Scientist: The target is the very short patch repair endonuclease from Acinetobacter.

Target sequence: MSAKAKKAEKKPLTRSENMAAIHSKNTKPEIRIRKALHHLGYRYRLHDKGLAGKPDIVLKKYNTVIFVHGCFWHRHDCKYFHWPKSNLDYWQPKILKNVERDTAHTLQLLQAGWKVCIWWECATRNTADFEWSLMHFQKWLLDADNKSLEL

Starting minibinder: GELSPLEQLKRQLAVGKARGFLEALIYKSSSPEDKRWLEENKEQIIEKIADLSEEEQEEYKKIIRLVYEPLTPEEVREAVRRLRKLVQ

Modelled complex:
């Protein structure tokens, strides 16, 4: 299923801004994670609309959800995030609202008894780092005491 | 002071983030001394990170930025050095 287009009706966006708005689902990092989980033998559901925040990946056997976050759109505290130099008054409220929504959805899911993993795009870029992230995720998945993870 | 249910959940989020960061830092460190310090003090560091003031959180964010790429060994060592100072 193609990514849902953002309703950017007010100003023309740059090509980079348009691509970010269009590709909110089935992103390259999401696909990399899904393929790796499938290869490891995990069964999962995708894009569950019945859960807060519509998590990208749901592993029901482990009562676990995964949000795969782009570092720009979800304002990651990493070197890949930079505020845009143009149209800041358009972008800043949108990005900060995403952060508020992300936090609220995670808290709702934790309160409902879910394990919640935030998997940042930057953790999927380098193969060695991604392989480590997968191993750490697998270890955490079996940890009954720690309900949240950020990769 | 007892934490409300909401405050407990927010602290759980902060703990989870801190644990992920420390495991990444241990993985990336090439210094046996730094790895040992991080491993031996992991739970204490996590507790401190979960309770950081707003001022301290800004320094922590700078340290996080040092870790989320393939870095030189010196950059990783600098991240550990700054973390030691932050949590003393």
């Amino acid at each position: 299923m193609s990514a849902k287009a953002k309703k950017a009706e007010k100003k023309p966006l740059t090509r980079s801004e348009n691509m970010a708005a269009i590709h909110s689902k089935n992103t390259k990092p999401e696909i990399r994670i899904r393929k790796a989980l499938h290869h490891l033998g995990y069964r999962y559901r995708l894009h569950d609309k019945g859960l807060a925040g519509k998590p990208d990946i749901v592993l029901k056997k482990y009562n676990t959800v995964i949000f795969v976050h782009g570092c720009f759109w979800h304002r990651h505290d990493c070197k890949y995030f930079h505020w845009p130099k143009s149209n800041l008054d358009y972008w800043q409220p949108k990005i900060l609202k995403n952060v508020e929504r992300d936090t609220a959805h995670t808290l709702q899911l934790l309160q409902a008894g879910w394990k919640v993993c935030i998997w940042w795009e930057c953790a999927t870029r380098n193969t060695a780092d991604f392989e480590w992230s997968l191993m750490h995720f697998q270890k955490w998945l079996l940890d009954a005491d720690n309900k949240s993870l950020e990769l | 002071g007892e934490l409300s249910p909401l405050e407990q959940l927010k602290r759980q989020l902060a703990v989870g983030k801190a644990r992920g960061f420390l495991e990444a830092l241990i993985y990336k460190s090439s210094s046996p001394e730094d790895k040992r310090w991080l491993e031996e003090n992991k739970e204490q560091i996590i507790e401190k990170i979960a309770d950081l003031s707003e001022e301290e959180q800004e320094e922590y964010k700078k340290i996080i930025r040092l870790v989320y790429e393939p870095l030189t060994p010196e950059e990783v060592r600098e991240a550990v050095r700054r973390l030691r100072k932050l949590v003393q």

All structures and binding outcomes here are computed predictions rather than measurements.

Would you expect changing binder Ile64 to Arg to help it engage the target?

Colleague: Yes, it is predicted to help greatly, and this mutant becomes the working design. Either side chain, on helix 3, only grazes target Asp77, so the local contacts don't explain the gain. Elsewhere, binder Lys17 gains a salt bridge to target Glu150, binder Tyr27 meets target Asp129, and binder Arg65 hydrogen-bonds to the backbone of target Cys78.

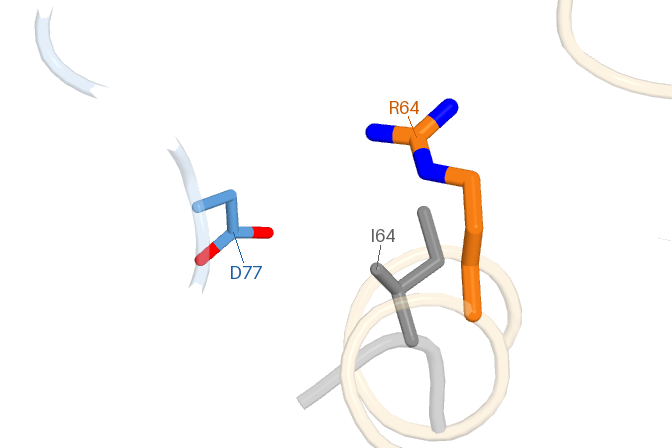
Ile64 to Arg near target Asp77, with the old side chain gray, the new one orange and target residues blue. Dashes in these pictures mark polar contacts in a single prediction; only those that persist from model to model count as bonds in the text.

Scientist: Does the Gly20 to Ser mutant bind less well than the working design?

Colleague: No, it is predicted to bind better, and the change is kept. This helix 1 glycine hardly reaches target His136 and Glu150, whereas serine rests against Glu150 and hydrogen-bonds to its backbone. That bond probably outweighs the links lost between binder Lys17 and target Glu150, and between binder Arg19 and target Asn146.

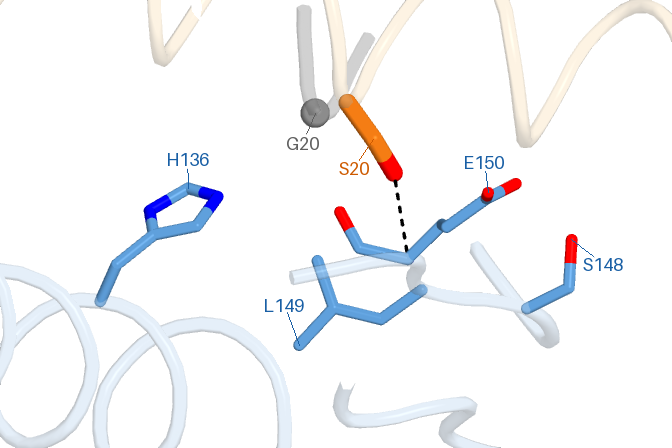
Gly20 to Ser, with target His136, Ser148, Leu149 and Glu150.

Scientist: Does Lys28 to Gly improve binding, or is it a liability?

Colleague: It's a large predicted liability, so lysine stays. Its salt bridge from helix 1 to target Asp129 disappears, and glycine makes no lasting contact. Binder Leu13, Ala24 and Tyr68 also lose hydrophobic contacts. Glycine's flexibility may loosen the helix as well.

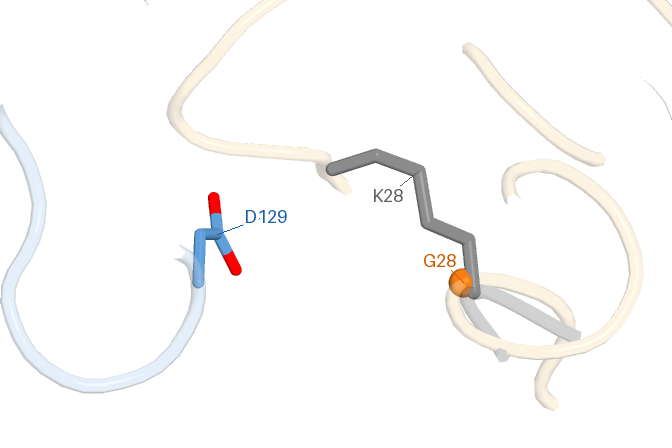
Lys28 to Gly, with target Asp129.

Scientist: How would you characterise the combined impact of Leu9 to Tyr, Glu23 to Asp and Ala24 to Gln on the bound state?

Colleague: Its modelled stability is about the same, and these helix 1 changes aren't kept. Tyr9 retains target Leu110 and Gln111 but loses Leu107. The shorter Asp23 gives up target Trp132 and adds a hydrogen bond to target His136. Gln24 stays against Trp132 and bonds to the backbone of target Glu150. Gains and losses may cancel.

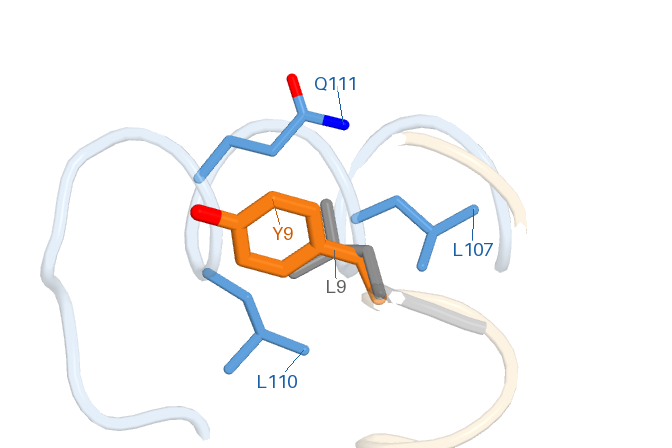
Leu9 to Tyr, with target Leu107, Leu110 and Gln111.

Scientist: Would you expect Leu9 to Tyr alone to help engagement?

Colleague: No, it is expected to hinder it, so leucine stays. Contact with target Leu107 is again lost, suggesting that the bulky ring fits this patch poorly. The changes at binder positions 23 and 24 may have offset that cost in the previous mutant.

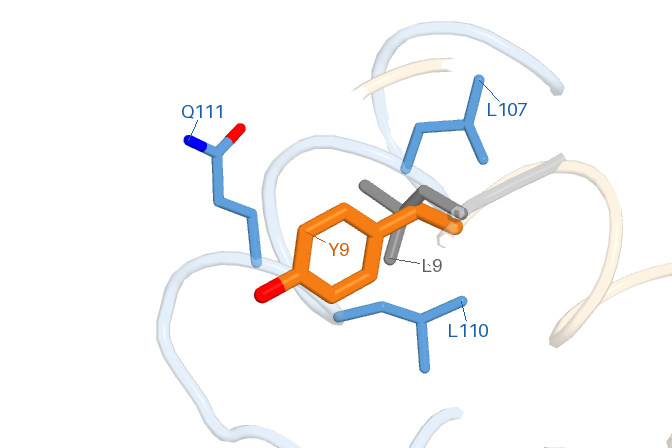
Leu9 to Tyr alone, with target Leu107, Leu110 and Gln111.

Scientist: Does the Lys28 to Gln mutant bind less well than the working design?

Colleague: Yes, less well by prediction, and it is dropped. The salt bridge to target Asp129 goes, as do binder Arg65's contacts with target Asp77 and Cys78. Glutamine suits a helix but is uncharged, so both replacements point to the positive charge mattering, with glycine perhaps paying extra for flexibility.

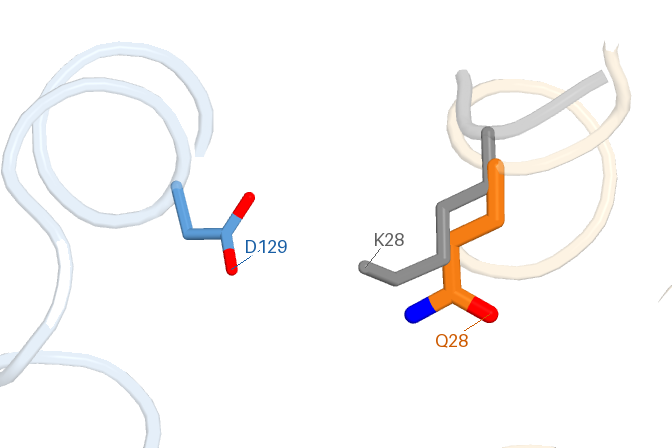
Lys28 to Gln, with target Asp129.

Scientist: Is Leu9 to Val an improvement or a liability?

Colleague: Neither; it's predicted to be neutral, and leucine remains. Valine touches the same target residues, Leu107, Leu110 and Gln111, so a smaller aliphatic side chain seems sufficient.

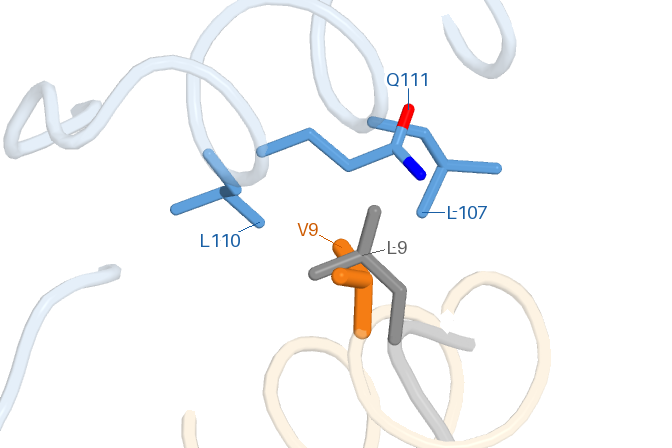
Leu9 to Val, with target Leu107, Leu110 and Gln111.

Scientist: What impact does Ser20 to Asn have on the bound state?

Colleague: The modelled bound state is strongly destabilised, so serine stays. Asparagine lies against target Leu149 and loses both the packing and the backbone hydrogen bond with target Glu150. Binder Glu23 also parts from target Trp132, and binder Tyr27 from target Asp129. The larger side chain probably disturbs how helix 1 sits.

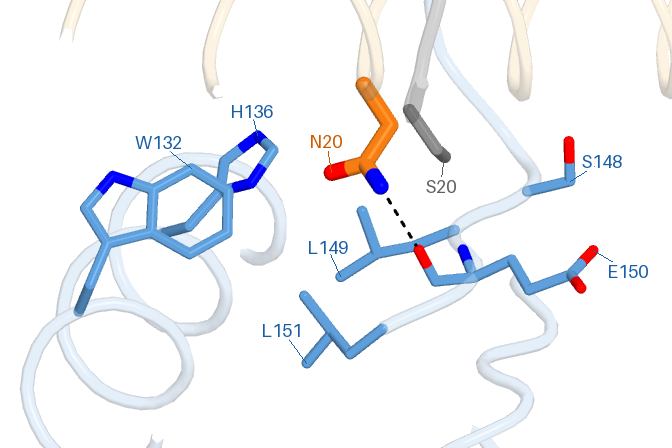
Ser20 to Asn, with target Trp132, His136, Leu149 and Glu150 among the residues drawn.

Scientist: Would you expect Glu69 to Gly, Leu71 to Ser and Glu75 to Trp together to help engagement?

Colleague: Yes, they are predicted to help, and all three enter the working design. In the binder's loop, Glu69 leans on target Lys79, while glycine only brushes target Cys78 and Cys122. Trp75 on helix 4 now lies against Lys79, where Glu75 had no stable contact. Loop position 71 has no lasting contact either way. Binder Arg64 also gains salt bridges to target Asp77 and Glu150, and binder Lys61 meets Asp77, though binder Arg65 loses it. No single change can take the credit.

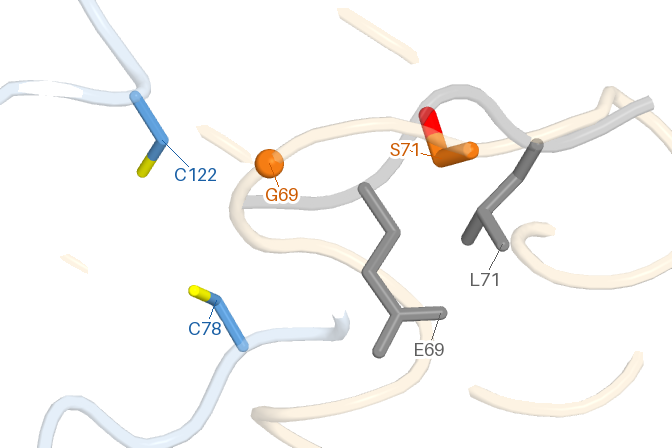
Glu69 to Gly and Leu71 to Ser near target Cys78 and Cys122, with the old binder laid onto the new pose.

Scientist: Does the Arg65 to Ala mutant bind less well than this working design?

Colleague: No, about as well in the prediction, though it isn't adopted. This helix 3 arginine hydrogen-bonds to the backbones of target Cys78 and Phe81, but also sits near the positive target Lys79. Alanine simply touches Cys78. Relief from repulsion may balance the lost bonds.

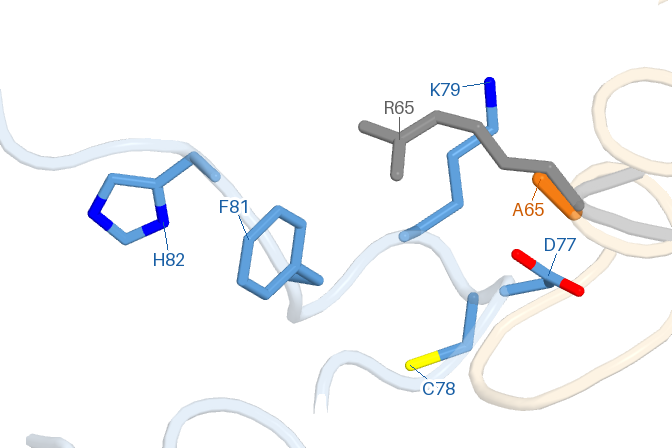
Arg65 to Ala, with target Asp77, Cys78, Lys79, Phe81 and His82.

Scientist: Does Pro70 to Asp improve binding, or is it a liability?

Colleague: Neither; the computed effect is neutral, so proline stays. From the binder's loop it nestles against target Lys79 and Tyr80. Aspartate loses Lys79 but adds a hydrogen bond to Tyr80, apparently an even trade.

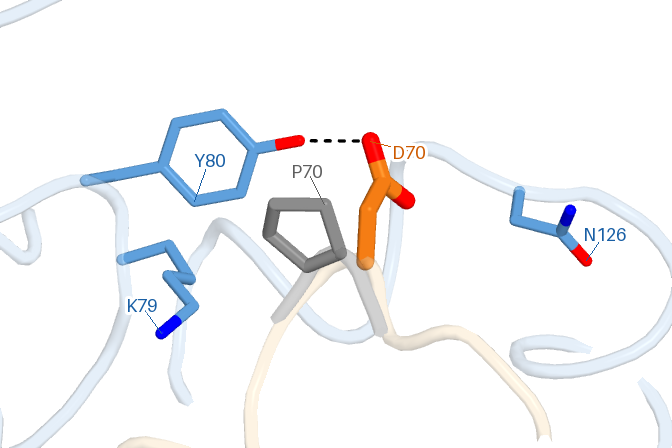
Pro70 to Asp, with target Lys79, Tyr80 and Asn126.

Scientist: How would you characterise the impact of Gln12 to Phe?

Colleague: The bound state's predicted stability is essentially unaltered, and glutamine remains. It only skims the target from helix 1, whereas phenylalanine settles against target Leu110 and Lys147. However, binder Leu9 loses Leu110, so one hydrophobic contact may just replace another.

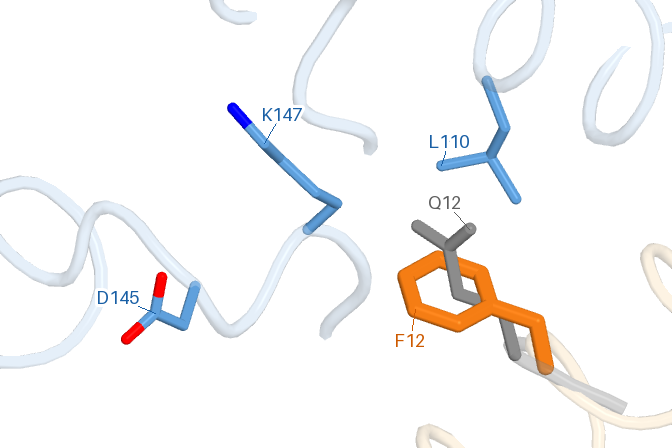
Gln12 to Phe, with target Leu110, Asp145 and Lys147.

Scientist: Would you expect Gly16 to Ala to help the binder engage?

Colleague: No, modelled engagement seems unaffected, and glycine stays. The added methyl on helix 1 turns a glancing contact with target Ser148 into real packing, but binder Leu13 loses target Leu110, possibly cancelling the benefit.

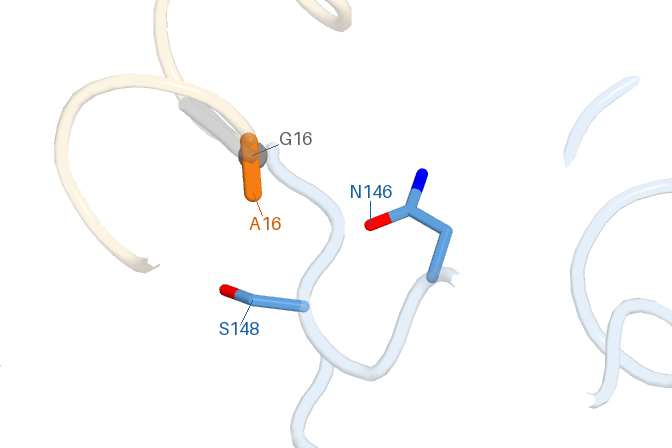
Gly16 to Ala, with target Asn146 and Ser148.

Scientist: Does the Leu9 to Gln mutant bind less well?

Colleague: No, it is expected to bind about as well, and the working design stands. Glutamine exchanges contacts with target Leu110 and Gln111 for packing and a backbone hydrogen bond at target Leu107. A flexible polar residue is thus tolerated, which suggests that tyrosine's difficulty is its shape.

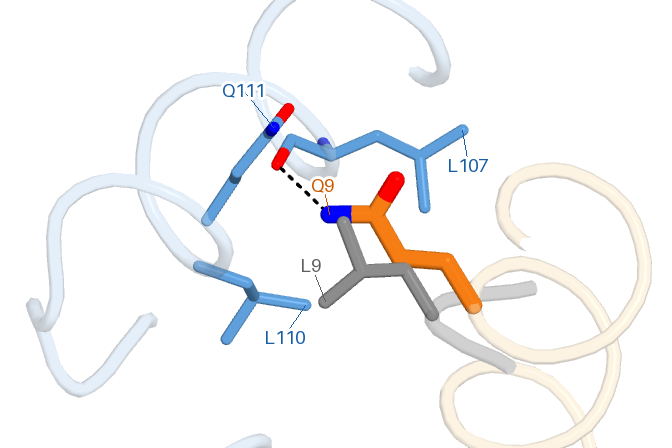
Leu9 to Gln, with target Leu107, Leu110 and Gln111.

Scientist: Do Lys10 to Glu, Leu13 to Arg and Trp75 to Tyr together improve binding, or are they a liability?

Colleague: Neither; the set is predicted to be neutral and isn't kept. On helix 1, Glu10 touches target Leu107 as lysine does. Arg13 retains target Thr106 and Leu107, loses Leu110 and hydrogen-bonds to target Thr103, its long stem perhaps standing in for leucine. Tyr75 preserves an aromatic contact with target Lys79.

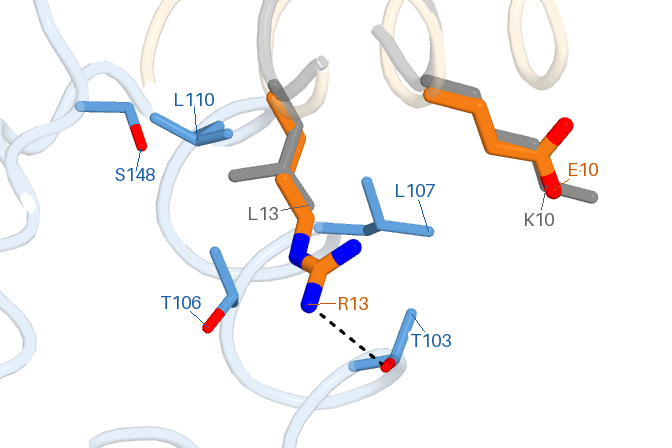
Leu13 to Arg and Lys10 to Glu, with target Thr103, Thr106, Leu107, Leu110 and Ser148.

Scientist: What impact do Leu6 to Glu, Lys61 to Arg and Trp75 to Glu have on the bound state?

Colleague: Its computed stability is much the same, so none is carried forward. Position 6 on helix 1 loses only a faint contact with target Leu107. Arg61 on helix 3 keeps target Asp77 but approaches the like-charged target Arg75. Binder Glu75 replaces ring packing with a salt bridge to target Lys79, so tryptophan seems dispensable, at least in this combination.

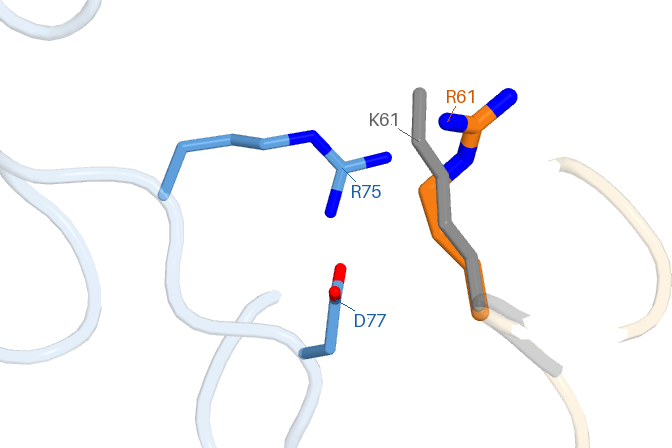
Lys61 to Arg, with target Arg75 and Asp77.

Scientist: Would you expect Gln12 to Asn, Arg64 to Asn and Pro70 to Leu to help engagement?

Colleague: No, predicted engagement seems unaffected, and they aren't adopted. Position 12 remains marginal, and Leu70 covers target Lys79 and Tyr80 as proline does. Asn64 loses the salt bridges to target Asp77 and Glu150, while binder Arg65 and Lys17 respectively gain contact with those residues. That may compensate, but the contacts don't fully explain the tolerance.

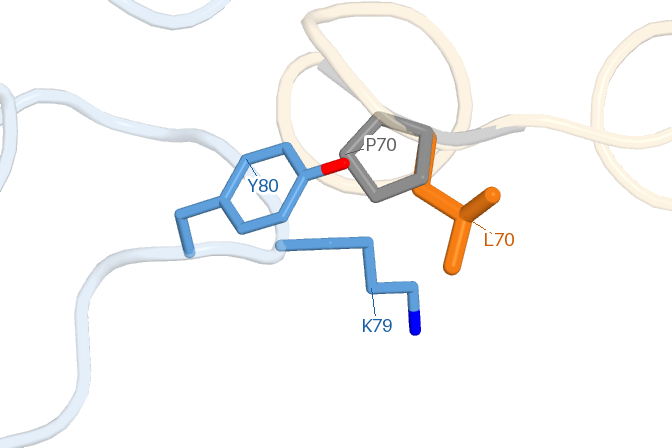
Pro70 to Leu, with target Lys79 and Tyr80.

Scientist: Which design is best overall?

Colleague: The one carrying Gly20 to Ser, Ile64 to Arg, Glu69 to Gly, Leu71 to Ser and Glu75 to Trp. It is predicted to bind far better than the start, with a confidently modelled interface.

Its sequence: GELSPLEQLKRQLAVGKARSFLEALIYKSSSPEDKRWLEENKEQIIEKIADLSEEEQEEYKKIRRLVYGPSTPEWVREAVRRLRKLVQ

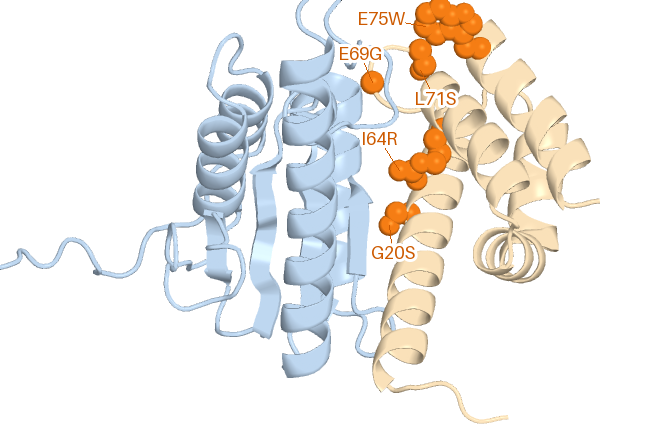
The whole final complex, with the target pale blue, the binder pale orange and side chains that differ from the start as orange spheres.

Scientist: What does this target want from a binder?

Colleague: On helix 1, the predictions favor a small hydrogen-bonding serine at position 20, facing the backbone of target Glu150, and a positive lysine at 28, facing target Asp129. Around these, binder Leu9 and Leu13 cover the patch around target Leu110, while binder Glu23, Ala24 and Tyr27 rest against target Trp132.

At the target loop running from His76 to Phe81, they favor arginine over isoleucine at binder position 64, although asparagine is tolerated in one combination. They also favor binder Gly69, Ser71 and Trp75 as a set. Binder positions 12, 16, 65 and 70 accept the replacements tried, and added contacts there bring no clear gain.

The predictions argue against removing the charge at binder position 28, especially with glycine, enlarging position 20 to asparagine, or placing tyrosine at position 9 on its own.